Nanobody variants against 3-hydroxyacyl-CoA dehydrogenase

Target, 3-hydroxyacyl-CoA dehydrogenase (possibly one domain of it): MSVSTTQRLGARPKPKRRLPVRGSGGNSIDVRLVARSIAQAVVEVLAGTRPIQQLAVSLSDDCYFSLQHRAALTREHAAKSRASQRIHLSPMVRSVRVCSISDTICEASVVVAEEHRCRALAIRLELMDDVWQVTALEIG

Starting binder, a 116-residue nanobody: QLQLVESGGGLVQAGGSLRLSCTASGSADAMGWFRQGPGKEREFVAVIYASSGSTYYVDSVKGRFTISRDNAKNTLYLQMNSLKSEDTAVYYCAALTLAEGIRQYWGKGTRVTVSS

In silico complex, binder last:
Amino acid sequence: MSVSTTQRLGARPKPKRRLPVRGSGGNSIDVRLVARSIAQAVVEVLAGTRPIQQLAVSLSDDCYFSLQHRAALTREHAAKSRASQRIHLSPMVRSVRVCSISDTICEASVVVAEEHRCRALAIRLELMDDVWQVTALEIG
Amino acid sequence: QLQLVESGGGLVQAGGSLRLSCTASGSADAMGWFRQGPGKEREFVAVIYASSGSTYYVDSVKGRFTISRDNAKNTLYLQMNSLKSEDTAVYYCAALTLAEGIRQYWGKGTRVTVSS
């Protein structure tokens, strides 16, 4: 099957942000909601309650493999600590700070409270080809 | 394409209660409520995460508002009790999906007016 490639000049028009008036989705996002949701999903992957494959499109390859490795180490620790395995975990986002670097790049710092610790996440979001993706992820 | 339809807004006296509903055409990783009061920026109100059921609220509504979800009906609720005039706003349902990339969806909003 052939796919037509549309040639475009180097200038890329940006769509207007119309968050409150849109009834359906697209590439318009509220960065605070996204940062909270990514942080929650990452903690769920670490806890083993979310399959990492659900983040395969939302994370860059480097972030995905780094999270995969971190999650494997977390599962090994949990297995060794099975006598204390009564988790009433409900990870809760405590705070979100967002810095918009440009119309296409945002950074966020998220603190997630877990039962016995707080965990800090640093998240970089980039809009690439009309799709937002996590391009940097640091987990404390 | 996820569609969100809110209902339940209206006029209520201070101290009263309302329950907002939002019906989604499919599942999402997170669903929540935002609101925009007169002359104000839109603000986060509450969120519920699908896999964990975890909830989070802005401080100004804690103890008064309860978010919940009926997964069988794909319906999100916001029970609003002890309403105050500062709760007057257009309330928007929001949803986020991650599996096909980061996608955020908004409803058209439902107006809540709290008269003092």

The site centres on two helical stretches of the target. One presents L33, V34, S37, I38 and Q40, and the other L55, V57 and S58. Around them lie strand residues such as V93 and W132, and loop residues such as D30 and R50. Each chain is numbered sequentially, with no antibody scheme. All structures and binding outcomes here are computed predictions, not measurements.

Assuming the starting binder acquires L98N, the complex is predicted to be far less stable. The binder's L98 rests against target I38 and L55, and its backbone hydrogen bonds to target S58. With asparagine, the binder cannot be placed reliably. A polar amide is probably a poor partner for those aliphatic side chains, and leucine stays.

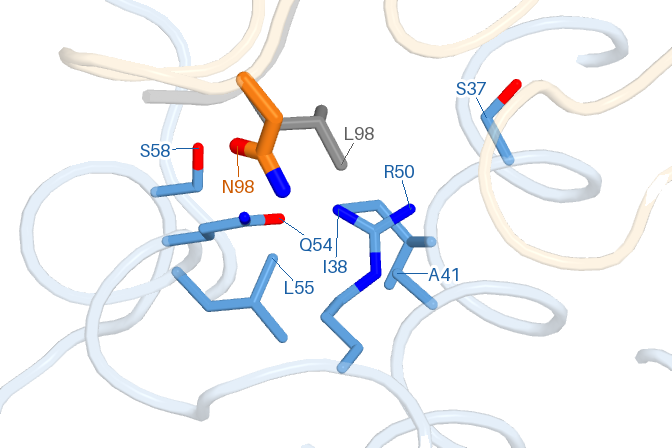
L98N laid onto the earlier design's pose, with the old side chain gray, the new one orange, and target residues including I38, L55 and S58 blue. Here and below, any dashes link polar atoms that lie close in one sampled model; the text goes by what most predictions agree on, which may be fewer bonds.

Y105N leaves the modelled binder about as sticky toward the target as the starting design. The binder's tyrosine lies against target G25, whereas asparagine keeps no lasting contact. That touch on a loop seems to contribute little, and the starting design remains the best so far.

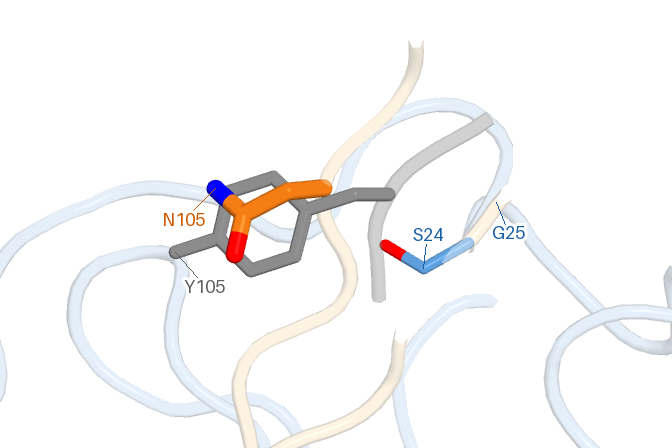
Y105N beside target S24 and G25.

In comparison to the best design so far, the binder carrying Y49L and S52P shows a large gain in predicted affinity. The binder's Y49 touches target S37 and Q40, while the smaller leucine keeps only Q40. At binder position 52, a hydrogen bond to Q40 gives way to a proline ring lying against target Q40 and S90. Proline may also steady the binder's loop, but neither mutation is tested alone, so the credit cannot be divided. Both are carried forward.

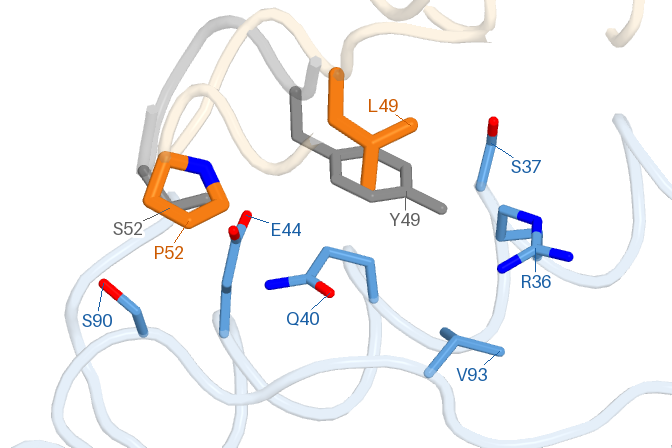
Y49L and S52P, with target residues including S37, Q40 and S90.

For the D29Q variant, predicted binding deteriorates sharply. The binder's D29 forms a salt bridge with target R50. Glutamine still hydrogen bonds to that arginine but has no negative charge, which suggests that the charge itself matters here. Aspartate is kept.

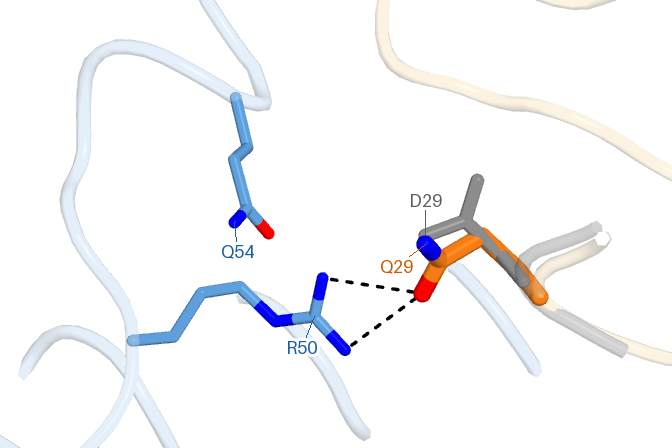
D29Q with target R50 and Q54.

If the binder acquires G101S and I102E, the complex is expected to be much less stable. The binder's G101 only grazes target V57 and S58, while its I102 nestles among target V34, I38, S58, W132 and Q133. The variant has no dependable placement from which to read new contacts. Burying a carboxylate in that largely nonpolar patch would plausibly be costly, though the serine may contribute too. Neither mutation is kept.

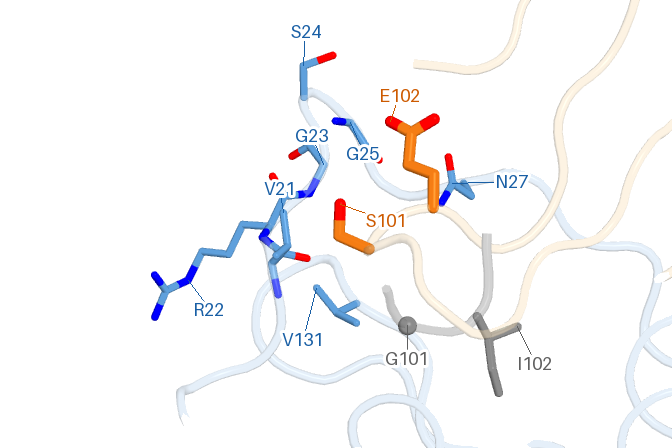
G101S and I102E laid onto the earlier design's pose, with target residues including V21, N27 and V131.

Q104K renders the binder far less sticky toward the target in the prediction. The binder's Q104 lies against target I29 and hydrogen bonds to the backbone of D30. Lysine instead bonds to the backbone of target N27 and meets D30 in a salt bridge, while binder L98 gains a contact with target S37. The new charge pair looks attractive, but apparently does not make up for the glutamine's fit against this loop. Q104 stays.

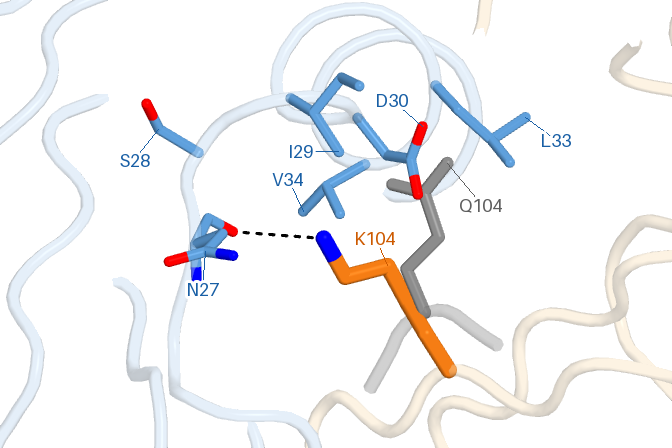
Q104K among target residues including N27, I29 and D30.

Compared with the best design so far, a binder carrying L98N, this time alongside L49 and P52, shows a large loss of predicted affinity. Leucine again contacts target I38, L55 and S58, and the asparagine variant again settles into no trustworthy arrangement. The changes at binder positions 49 and 52 do not seem to relieve the need for leucine, which is retained.

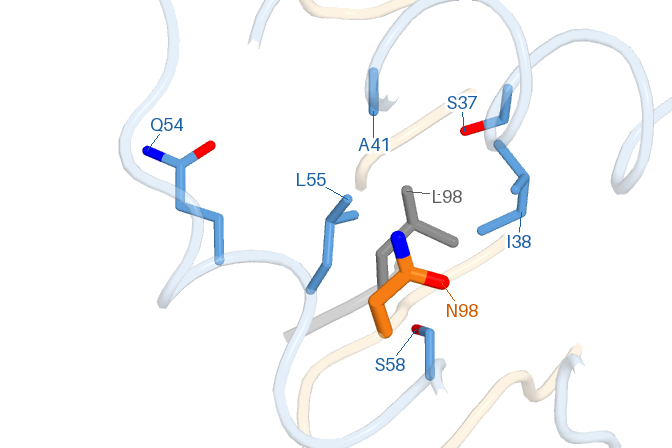
L98N with target residues including I38, Q54, L55 and S58.

For the I102M variant, computed binding deteriorates greatly. Methionine keeps the isoleucine's target neighbours, V34, I38, S58, W132 and Q133, and also reaches L125. Binder Q104 picks up target L33 as well. The contacts alone do not explain the loss. One possibility is that branched isoleucine fills the space with less cost in flexibility than a long, mobile methionine. The mutation is dropped.

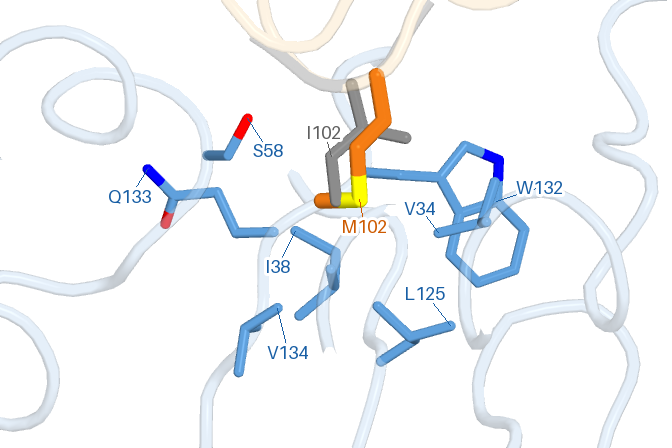
I102M amid target residues including V34, I38, L125 and W132.

Assuming the binder acquires S51N, the modelled complex is about as stable as before. The binder's S51 hydrogen bonds to target E44 in the starting design, but in the best design so far it only brushes Q40, E44 and R50. With asparagine, the residue's backbone hydrogen bonds to target Q40. That bond brings no evident benefit, and serine stays.

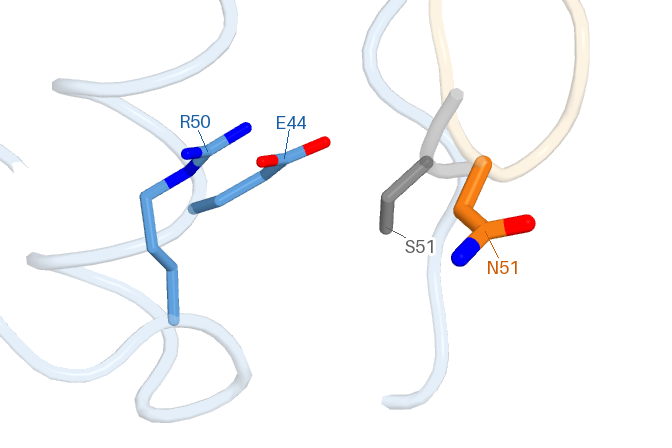
S51N near target E44 and R50.

Together, L98F and R103Y are predicted to render the binder much less sticky. Before the change, binder L98 fits against target I38 and L55, and binder R103 hardly reaches target N27. Afterwards, the binder's position is uncertain. Phenylalanine preserves the nonpolar character but may be too bulky for the leucine's place, although an effect of the tyrosine cannot be excluded. Both mutations are left behind.

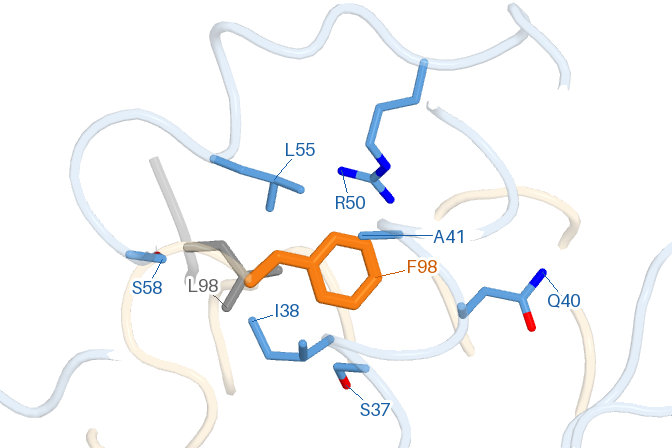
L98F laid onto the earlier design's pose, with target residues including I38, A41 and L55.

In comparison to the best design so far, the binder carrying G101I shows a steep drop in expected affinity. The glycine skims target V57 and S58, and the isoleucine variant yields no reliable model of the complex. Light contact need not mean spare room: a side chain could crowd the target, or disfavor a backbone turn that glycine makes easily. Glycine is kept.

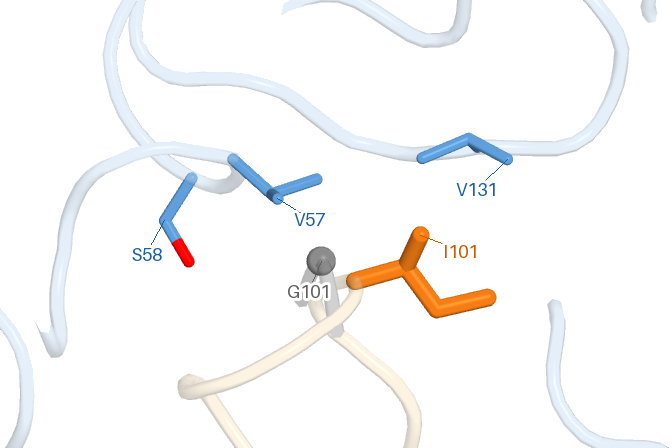
G101I with target V57, S58 and V131.

For the A50V variant, predicted binding improves. Neither alanine nor valine at this binder position is in sustained contact with the target, so the contacts offer no direct explanation. The larger, branched side chain may help brace the binder segment that presents L49 and P52 to target Q40. A50V joins Y49L and S52P in the best design so far.

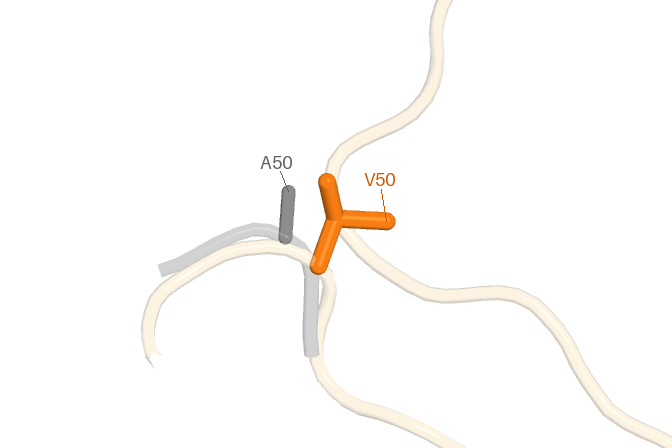
A50V, with no target residue close enough to be drawn.

If that design acquires L49I and Q104L, the complex is predicted to be far less stable. Isoleucine at binder position 49 touches target Q40, as leucine does. The binder's Q104 now lies against target I29 and D30, bonding through its own backbone to that of G26 and through its side chain to the backbone of D30. L104 makes only glancing contact with target V21, I29, D30 and L33, and binder W106 loses its hydrogen bond to the backbone of target S28. The lost bonds make Q104L the likelier cause, though it is not tested alone. Neither mutation is kept.

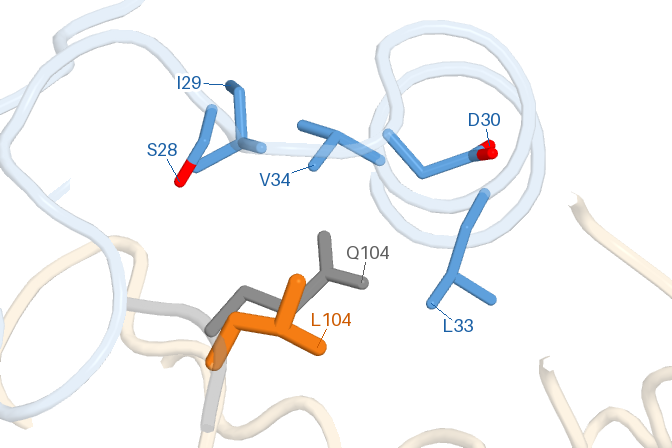
Q104L with target residues including S28, I29, D30 and L33.

The pair L98S and I102E renders the modelled binder far less sticky. In the best design so far, binder L98 covers target S37, I38 and L55, while binder I102 occupies the neighbouring patch around V34 and W132. With serine and glutamate, no convincing bound arrangement emerges. Stripping nonpolar surface from the middle of the interface is a likely reason, but each mutation's share is unknown, and both are dropped.

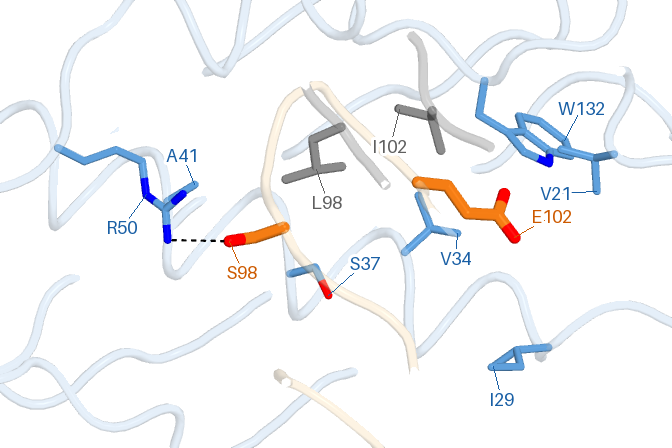
L98S and I102E, with target residues including V34, S37 and W132.

Compared with the best design so far, the binder carrying G101L shows a large loss of computed affinity. The glycine lightly touches target V57, S58 and V131, whereas the leucine variant cannot be positioned with any certainty. As with isoleucine, crowding or a strained backbone could account for it, so glycine stays.

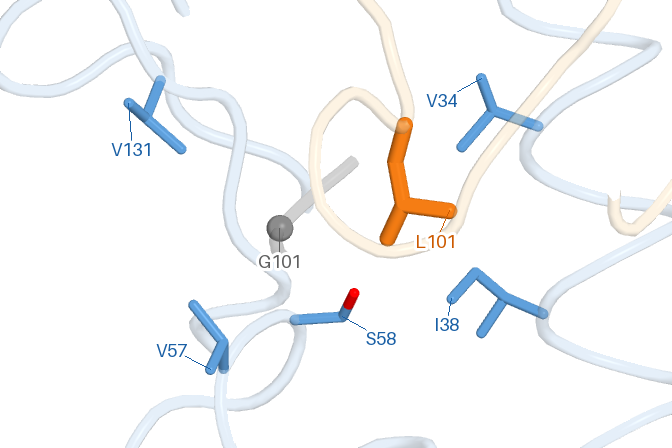
G101L laid onto the earlier design's pose, with target residues including V57, S58 and V131.

The best design overall carries Y49L, A50V and S52P, and its predicted binding is far better than that of the starting design.

Its sequence is: QLQLVESGGGLVQAGGSLRLSCTASGSADAMGWFRQGPGKEREFVAVILVSPGSTYYVDSVKGRFTISRDNAKNTLYLQMNSLKSEDTAVYYCAALTLAEGIRQYWGKGTRVTVSS

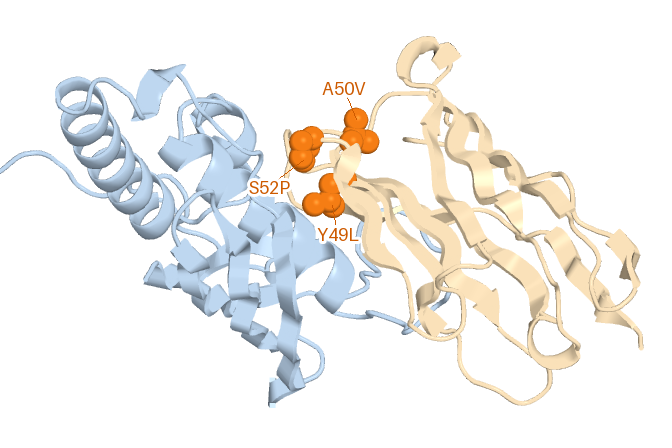
The whole final complex, with the target pale blue, the binder pale orange, and the side chains changed by Y49L, A50V and S52P as orange spheres.

Against this target, the predictions favor a closely fitted aliphatic centre. Binder L96 covers target L33 and V34, binder L98 meets S37, I38 and L55 while its backbone bonds to S58, and binder I102 sits between the helices and target W132 and Q133. Shape appears to matter as well as hydrophobicity, since methionine at 102 fares badly, as does asparagine at 98. Designs with serine or phenylalanine at 98, or glutamate at 102, also rank far lower, though always with a second mutation. Binder position 101 is best left as glycine.

Around that centre, the predictions favor particular polar partners: a negative charge at binder position 29 facing target R50, and glutamine at 104 against the backbone of the target's G26 to D30 loop, where binder W106 also bonds. They argue against neutralizing the first or trading the second for lysine, and probably for leucine. Binder F34 and V47 contact target D30 and L33 respectively, and binder Y56 contacts R36, M92 and V93, but these positions are not varied.

Near target Q40, the favored binder combination is leucine at 49 with proline at 52, plus valine at 50, which helps without a steady contact of its own. Binder positions 51 and 105 accept asparagine with little predicted effect. An added contact, hydrogen bond or salt bridge is not by itself a reason to expect tighter binding at this site.